F162 is the residue to notice on this target: a large aromatic side chain on a loop, with K163, S164 and S165 next in line. Strands nearby add greasy I169 and a patch formed by K202, T203 and K254. The target is an archaeal S-adenosyl-L-methionine hydroxide adenosyltransferase, possibly one domain of it. The binder is a nanobody, and both chains are numbered sequentially as shown.

Nobody has made or tested any binder described here; the structures are computed, and the effects on binding are predictions.

Target sequence: MITLTTDFGLQDPYVSEMKAVIFKICSNAKIVDITHNVSKFDIRMGAFILAAASTYFPENTIHVAVIDPGVGTKRRALLIETSKNYFIGPDNGLLVLAAEKQGINQIYELKNSNLMEIQVSNTFHGRDIFAPAAAHLQNGVNPNLFGSKIKELRKPDFTQVFKSSKSLIGEVLYIDSFGNIITNICIDDFIQNPFGRNLTIKTANSKYTLKFCKSYSEAKKGDLLILFGSHSFLEISANQNNAADLTMIKIGDKIAILNP

Starting nanobody: QVQLQESGGGLVQPGGSLRLSCAASGDIDSFLLLGWYRQSPGKQRELVATIHNGEGTYHVYSVKGRFTISRENAKNAWYLQMNSLKPEDTGVYYCHALDDDIRESWGQGTQVTVSS

Structure prediction before any mutation:
């Protein structure tokens, strides 16, 4: 199974060109669209969506993600083998959250031109590099044939939580349609079990003392709370209200949790 | 919001050493993060090392064991000791700080060039 996550939308022919290349190489491919409506060039949004959705797919699924403002530059093209699934895309942070959640086993740079399209453009590696790689991998090509092993990924700040005994420092990944504020902070970043505790959260605008809950209903109607969402990231939410509107917190904002 | 100024960049041979300094215009005792970033030609700015709240340090894998971040609160400064320098370390190095009001500050950058 091959999944696609892009910022291309469906109006332009780019998604259909990627699918056409996949079917040309692997005629019986099963292709699932996660989304093509990632905001243009929004690597953070794409990384969150891929991390949230990829956990539900069966073992050995091949996830292709293309949000690629650096296409045709020196940025690397990646194949990441995890304990569960494969991730194919640019080395720009897009794959990091999802791949780290699944346990990275090996990273390859896609260098083998025999596993690419005959003519590789400088503007569309999704069609010419990533789609062909996914199709060949689905056909059973050994991962080590795609190119050189590499030791680390490029990790933008949104992929990193800075932690000590005194604080956790993360940032806002995503604000959903309900106004829930989703951060990059996970349960494993906490030293102590946070459930039932009141935690101090600081932003550039405000300071909040909020209860760490298991469900929205543990707060009074309209009140702010914190919990882990179904995506396993810490979120700031409101019981039957819009947390983003109440707090004015925005995507990309730094979030500090004191005394975690 | 404090002003940050880098110093200590320059030209060095592979295997050499440099020490970068960041001077802040104000008190850094309560800052949440002190860090160093770099930007190589044709690449985006990336984290190199950080100090978290006066304890705990983080270094990216490519510099671990070669670079050491440190701070000197009495001088409102922090440092990046860079040993065993490689051509891949070439770039503009920026100091970064996050204060206890969650306000970010950046330096203007200092050039580090590693070439034989």
């Amino acid at each position: 199974m091959i999944t696609l996550t892009t910022d291309f939308g469906l109006q332009d022919p780019y998604v259909s060109e990627m699918k056409a290349v996949i079917f040309k190489i692997c005629s019986n491919a099963k292709i699932v669209d996660i989304t093509h409506n990632v905001s243009k060039f929004d690597i953070r949004m794409g990384a969150f969506i891929l991390a949230a959705a990829s956990t539900y797919f069966p073992e050995n699924t091949i996830h292709v993600a293309v949000i690629d403002p650096g296409v045709g530059t020196k940025r690397r093209a990646l194949l990441i083998e995890t304990s569960k699934n494969y991730f194919i895309g640019p080395d720009n942070g897009l794959l990091v959250l999802a791949a780290e959640k699944q346990g990275i086993n090996q990273i390859y740079e896609l260098k083998n031109s025999n596993l690419m399209e005959i003519q590789v453009s400088n503007t569309f590696h999704g069609r010419d590099i990533f789609a062909p790689a996914a199709a060949h991998l689905q056909n059973g090509v050994n991962p080590n044939l795609f190119g050189s092993k590499i030791k680390e990924l490029r990790k933008p700040d949104f992929t990193q939580v800075f932690k000590s005994s005194k604080s956790l420092i993360g940032e806002v990944l995503y604000i959903d349609s309900f106004g829930n504020i989703i951060t990059n902070i996970c349960i494993d970043d906490f030293i102590q079990n946070p459930f039932g505790r009141n935690l101090t959260i600081k932003t550039a605008n405000s300071k909040y003392t909020l209860k760490f809950c298991k469900s929205y209903s543990e707060a009074k109607k309209g009140d702010l709370l914190i919990l882990f969402g179904s995506h396993s990231f810490l979120e700031i939410s409101a019981n039957q209200n819009n947390a983003a509107d109440l707090t004015m917190i925005k995507i990309g904002d730094k979030i500090a949790i004191l005394n975690p | 919001q404090v002003q940050l100024q880098e110093s200590g960049g320059g030209l060095v041979q592979p295997g050499g050493s440099l020490r970068l300094s960041c001077a802040a215009s104000g008190d850094i005792d309560s800052f949440l993060l002190l860090g160093w970033y770099r930007q190589s030609p044709g690449k985006q700015r990336e984290l190199v090392a950080t100090i978290h709240n006066g304890e705990g340090t983080y270094h990216v894998y490519s510099v671990k064991g070669r670079f050491t971040i440190s701070r000197e609160n009495a001088k409102n400064a922090w440092y990046l000791q860079m040993n065993s320098l490689k051509p891949e370390d070439t770039g503009v190095y920026y100091c970064h700080a996050l204060d206890d009001d969650i306000r970010e500050s950046w330096g203007q950058g200092t050039q580090v060039t590693v070439s034989s």

In the starting model, the binder's L33, L47 and H52 cover F162. E55 hydrogen-bonds to S165, and the CDR3 residues L98, I102 and E104 rest on K254. This is the first best design so far.

## A charge at position 102

The first mutant combines L32→V, N53→I and I102→E. In the best design so far, L32 sits on the target's I169, N53 on K166, and I102 on K202, T203 and K254. Does this trio leave the binding affinity of the binder intact?

Prediction: No, affinity drops by a large margin, and the best design so far stands. The model finds no reliable placement for this mutant, so there are no new contacts to read. One plausible factor is that E102 gives up greasy contact, but the three mutations can't be separated.

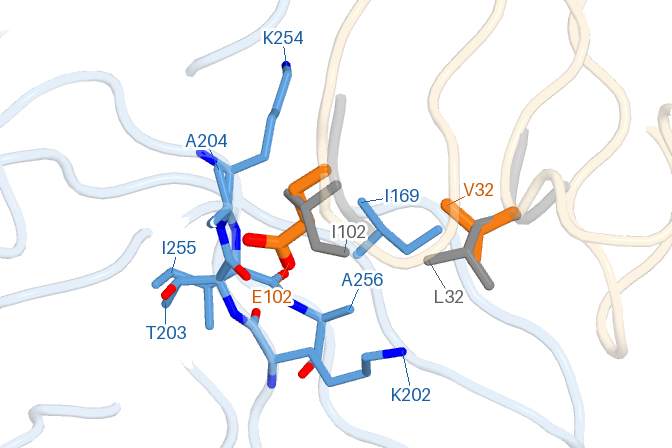
I102→E and L32→V laid onto the earlier pose near the target's I169, K202, T203 and K254, with the old side chains gray, the new ones orange and the target's residues blue. Only one of the repeated predictions is pictured each time, with dashes for its possible hydrogen bonds; a bond that most other predictions lack is treated as absent in the text.

## Two polar groups removed in CDR2

This mutant carries E55→I and Y58→F. E55 hydrogen-bonds to S165, through both its side chain and its backbone, while Y58 only grazes Q160. In a hypothetical where the best design so far acquires both, which direction would binding move?

Prediction: Downward, most likely, and far; the best design is unchanged. Again the modelled placement is unreliable. Isoleucine can't replace glutamate's hydrogen bonds, which may be part of the cost.

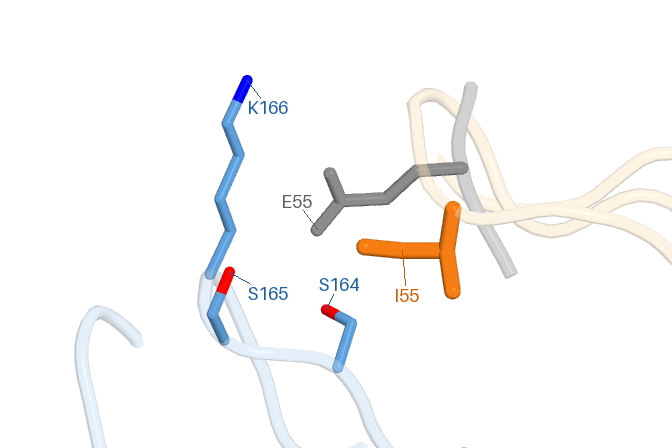
E55→I beside the target's S164, S165 and K166.

## Glycine and proline in CDR3

Here the mutations are L98→G, D100→N and E104→P. L98 covers I169 and K254, D100 makes a backbone hydrogen bond to K202, and E104 lies against K254. Would this set be a step backward for the binder?

Prediction: Yes, binding worsens greatly, and the best design so far carries on unchanged. No dependable pose emerges. Glycine has no side chain to cover I169, a likely loss, though the other two changes may matter as much.

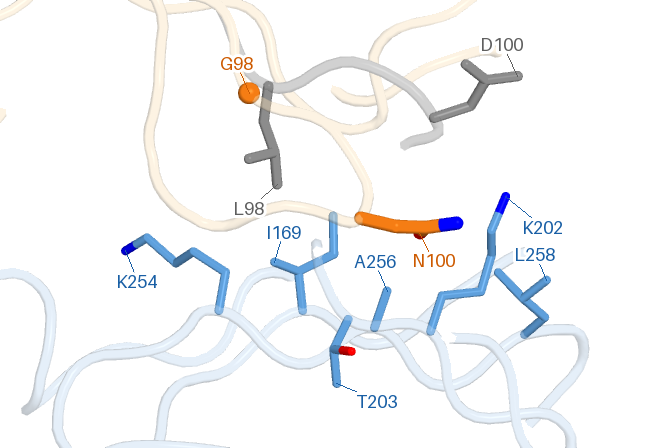
L98→G and D100→N laid onto the earlier pose near the target's I169, K202 and K254.

## Smaller side chains facing K254

The next mutant has L32→V, I102→S and E104→A. L32 touches I169, I102 covers K202, T203 and K254, and E104 also meets K254. Does the trio leave affinity intact?

Prediction: No, affinity drops sharply, and the best design stays put. The model can't place this mutant securely either. Serine is small and polar where isoleucine was greasy, and alanine removes a negative charge near a lysine; either could contribute.

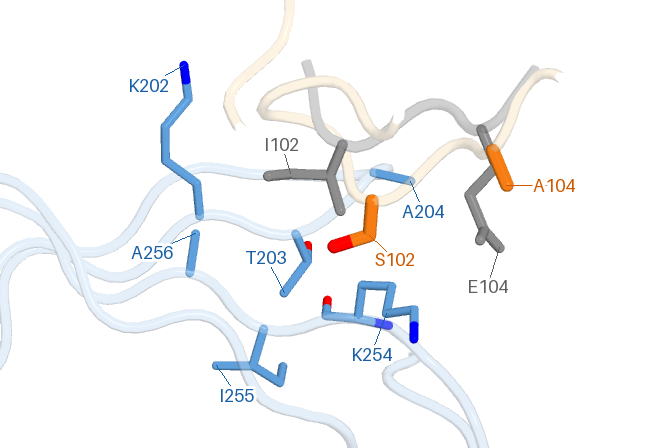
I102→S and E104→A laid onto the earlier pose near the target's K202, T203 and K254.

## Leucines in CDR3

Now Y58→T, D101→L and I102→L arrive together. Y58 and D101 make only light contact, with Q160 and with K202, T203 and A204 respectively. I102 is the more firmly seated residue, on K202, T203 and K254. If the best design so far acquired all three, where would binding go?

Prediction: Probably nowhere; it stays flat, and the best design is kept. L102 still covers K202 and T203, but trades K254 for I255 and A256. T58 loses its light contact, while E46 gains a salt bridge with R154. Leucine is as greasy as isoleucine, which may explain why position 102 tolerates it here.

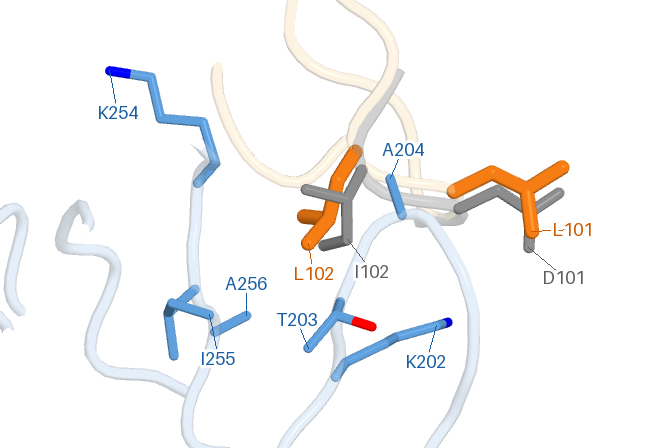
I102→L and D101→L near the target's K202, T203, I255 and A256.

## An acid at 53, a valine at 102

This mutant pairs N53→D with I102→V. N53 rests on K166, and I102 on K202, T203 and K254. Would the pair be a step backward?

Prediction: No, a step forward, and this mutant becomes the best design so far. D53 now hydrogen-bonds to S164 and S167 while still touching K166. V102 keeps all of isoleucine's contacts, though E55 loses its hydrogen bond to S165. A negative charge near K166 probably helps, but the pair was not split.

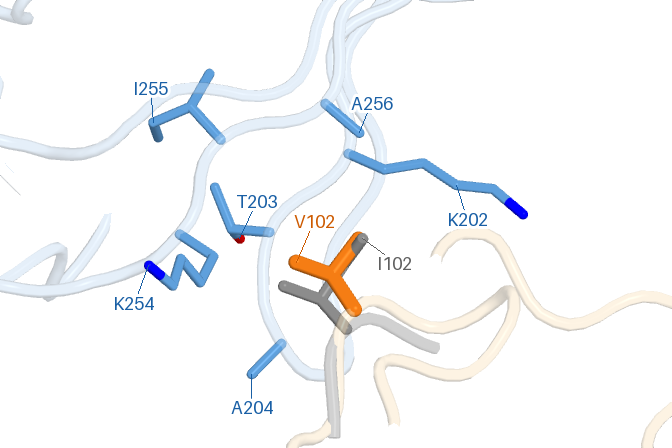
I102→V near the target's K202, T203 and K254.

## Polar and aromatic swaps around F162

On the new best design, the mutations are L33→Q, H52→Y and E55→D. L33 covers F162 and I169. H52 covers F162, K163 and S164, with hydrogen bonds to K163's backbone and to S167. E55 now only brushes K166. Does the set leave affinity intact?

Prediction: Yes, affinity is intact, so the best design is not replaced. Q33 keeps I169 and Y52 keeps F162, while Y58 gains a hydrogen bond to Q160. L32 loses I169, and D55 touches nothing steadily. Gains and losses seem to cancel.

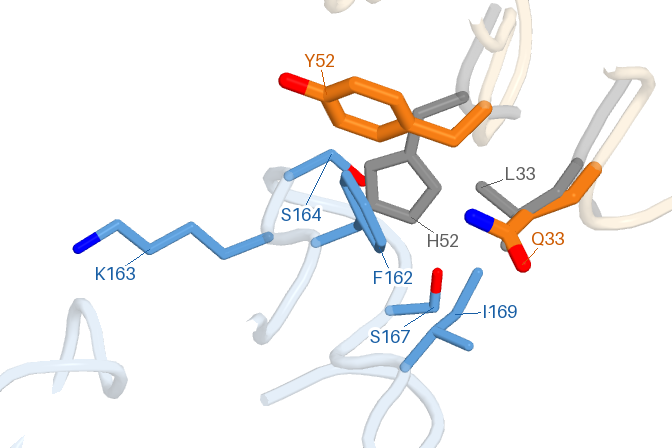
H52→Y and L33→Q near the target's F162, K163 and I169.

## Bulk in CDR3

This mutant brings L98→F, D100→Y and D101→E. L98 sits on I169 and K254, D100's backbone bonds to K202, and D101 lightly touches K202, T203, A204 and N205. Which direction would binding move?

Prediction: Downward, most likely, by a wide margin; the best design remains. The model offers no trustworthy pose. Two large aromatic rings may crowd the site, but that is only a guess.

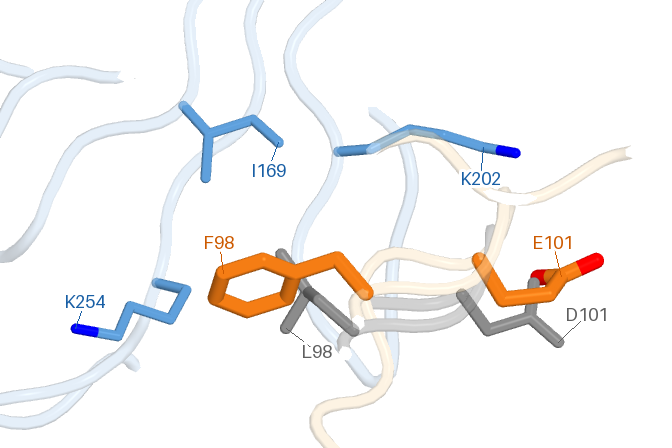
L98→F and D101→E near the target's I169, K202 and K254.

## A lysine at 33

Next come L33→K and D53→S. L33 covers F162 and I169; D53 hydrogen-bonds to S164 and S167 and touches K166. Would this be a step backward?

Prediction: Yes, binding worsens, and the best design holds. K33 gains a salt bridge with D157 and stays on F162, but leaves I169. S53 keeps only the S164 bond, and T50 and H52 lose contacts too. The new salt bridge apparently doesn't repay these losses.

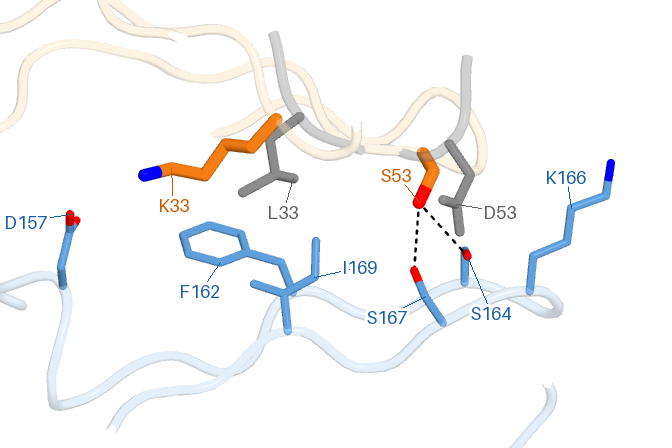
L33→K and D53→S near the target's D157, F162, S164 and K166.

## A greasy residue at 100

This mutant has E55→D and D100→L. E55 brushes K166, and D100 makes its backbone hydrogen bond to K202. Does the pair leave affinity intact?

Prediction: No, affinity drops, and the best design is retained. L100 keeps the backbone bond and Y58 gains contact with Q160, while D55 has no steady partner. Losing an acidic side chain near K202 may hurt, though E55→D could share the blame.

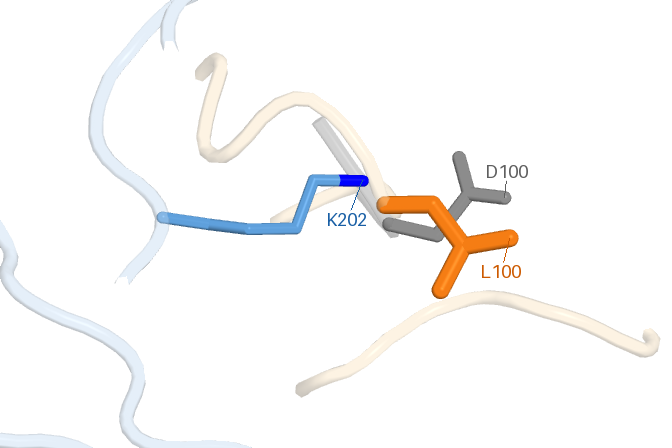
D100→L beside the target's K202.

## Reversing a charge at 104

The mutations are D101→S, R103→L and E104→R. D101 touches K202, T203, A204 and N205 lightly, R103 grazes N205, and E104 lies against K254. If the best design so far acquires them, which way does binding go?

Prediction: Downward, most likely, and steeply; the best design is untouched. L103 does settle on A204, but R104 puts a positive charge close to K254. That repulsion is a reasonable suspect among the three changes.

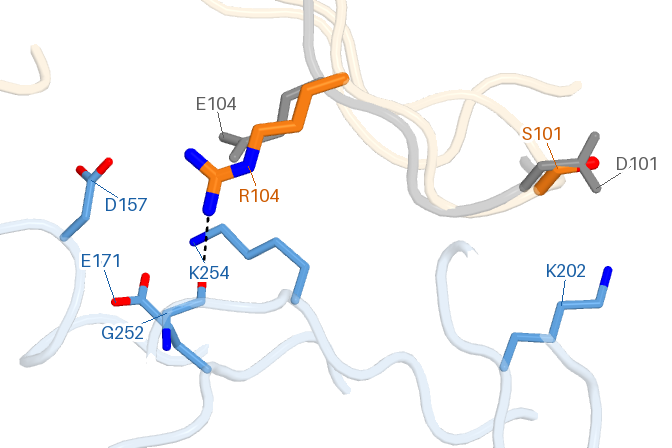
E104→R and D101→S near the target's K202 and K254.

## Tyrosine at 52 with isoleucine at 32

Here L32→I joins H52→Y. L32 sits on I169; H52 covers F162, K163 and S164 and hydrogen-bonds to K163's backbone and S167. Would the pair be a step backward?

Prediction: Yes, binding worsens, and the best design stays. I32 still meets I169, Y52 still covers all three loop residues, and Y58 gains F162. The lost H52 hydrogen bonds may count, but the contacts don't fully explain the drop.

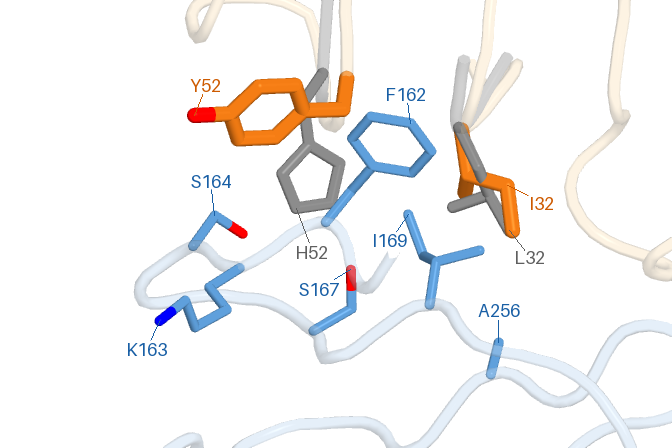
H52→Y and L32→I near the target's F162, K163, S164 and I169.

## Removing the charge at 53

This mutant combines D53→N and V102→M. D53 hydrogen-bonds to S164 and S167 and touches K166; V102 covers K202, T203 and K254. Does affinity survive intact?

Prediction: No, affinity drops, and the best design is kept. N53 holds both serine bonds but leaves K166, while M102 spreads further, onto A204, I255 and A256. More contact isn't enough here; the missing negative charge near K166 may be why.

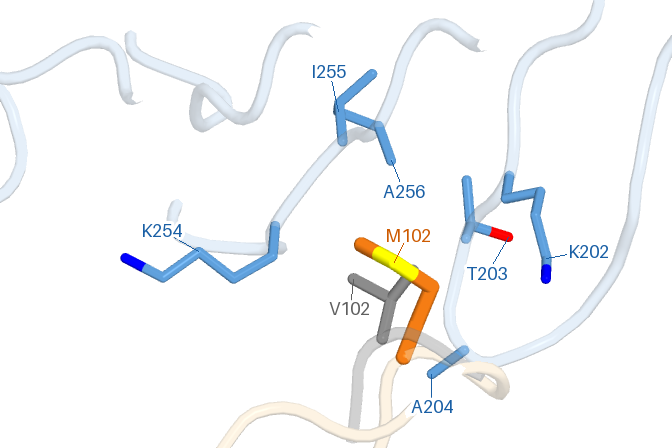
V102→M near the target's K202, T203, K254 and I255.

## The 33 and 52 pair again, with G54→E

L33→Q and H52→Y return, now with G54→E and with E55 left alone. L33 covers F162 and I169, H52 covers F162, K163 and S164 with its two hydrogen bonds, and G54 has no steady contact. Which direction would binding move?

Prediction: Upward, most likely, and this mutant becomes the best design so far. Q33 keeps I169, Y52 keeps F162 and K163, and Y58 hydrogen-bonds to Q160. D53 shifts its hydrogen bonds to S165. E54 itself touches nothing steadily, so the contacts don't explain its role; its negative charge near a lysine-bearing loop might help.

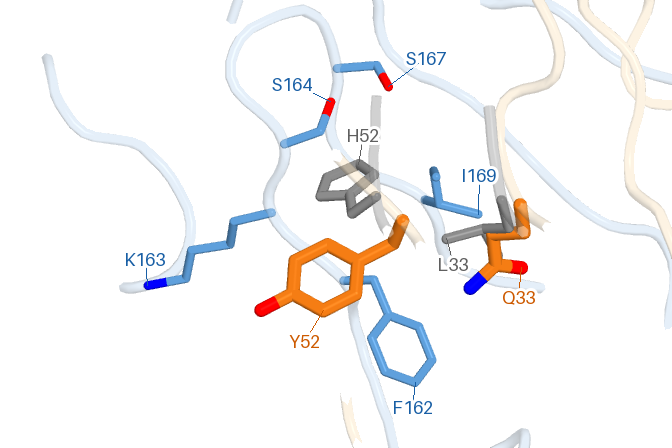
H52→Y and L33→Q near the target's F162, K163, S164 and I169.

## What this target wants from a binder

That last mutant is the overall best, predicted to bind far better than the start.

Final nanobody: QVQLQESGGGLVQPGGSLRLSCAASGDIDSFLQLGWYRQSPGKQRELVATIYDEEGTYHVYSVKGRFTISRENAKNAWYLQMNSLKPEDTGVYYCHALDDDVRESWGQGTQVTVSS

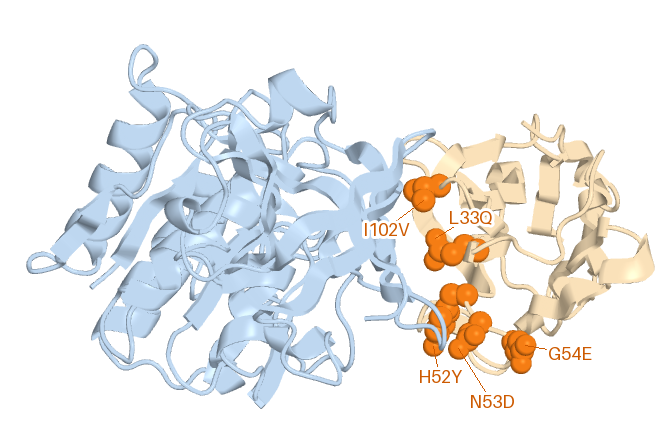
The whole final complex, with the target pale blue, the binder pale orange and the side chains that differ from the start shown as orange spheres.

The predictions favor an aromatic surface for F162, supplied by Y52 and Y58, with Q33 alongside on I169. That 33 and 52 pair was only neutral when E55→D came with it, so its value depends on company.

At 53, they favor aspartate, facing the serines and lysines of the 163–167 loop; asparagine, serine and isoleucine all appear in weaker mutants. Keeping E55 looks prudent, since no change there came with a gain.

In CDR3, position 102 wants a modest greasy side chain. Valine is in the best design and leucine was tolerated, while glutamate, serine and methionine came with losses. L98 and the acids D100 and E104 are best kept beside K202 and K254, as every replacement tried came with a loss. Avoid placing positive charge against K254. Most of these mutations traveled in groups, so each lesson is a lean, not a proof.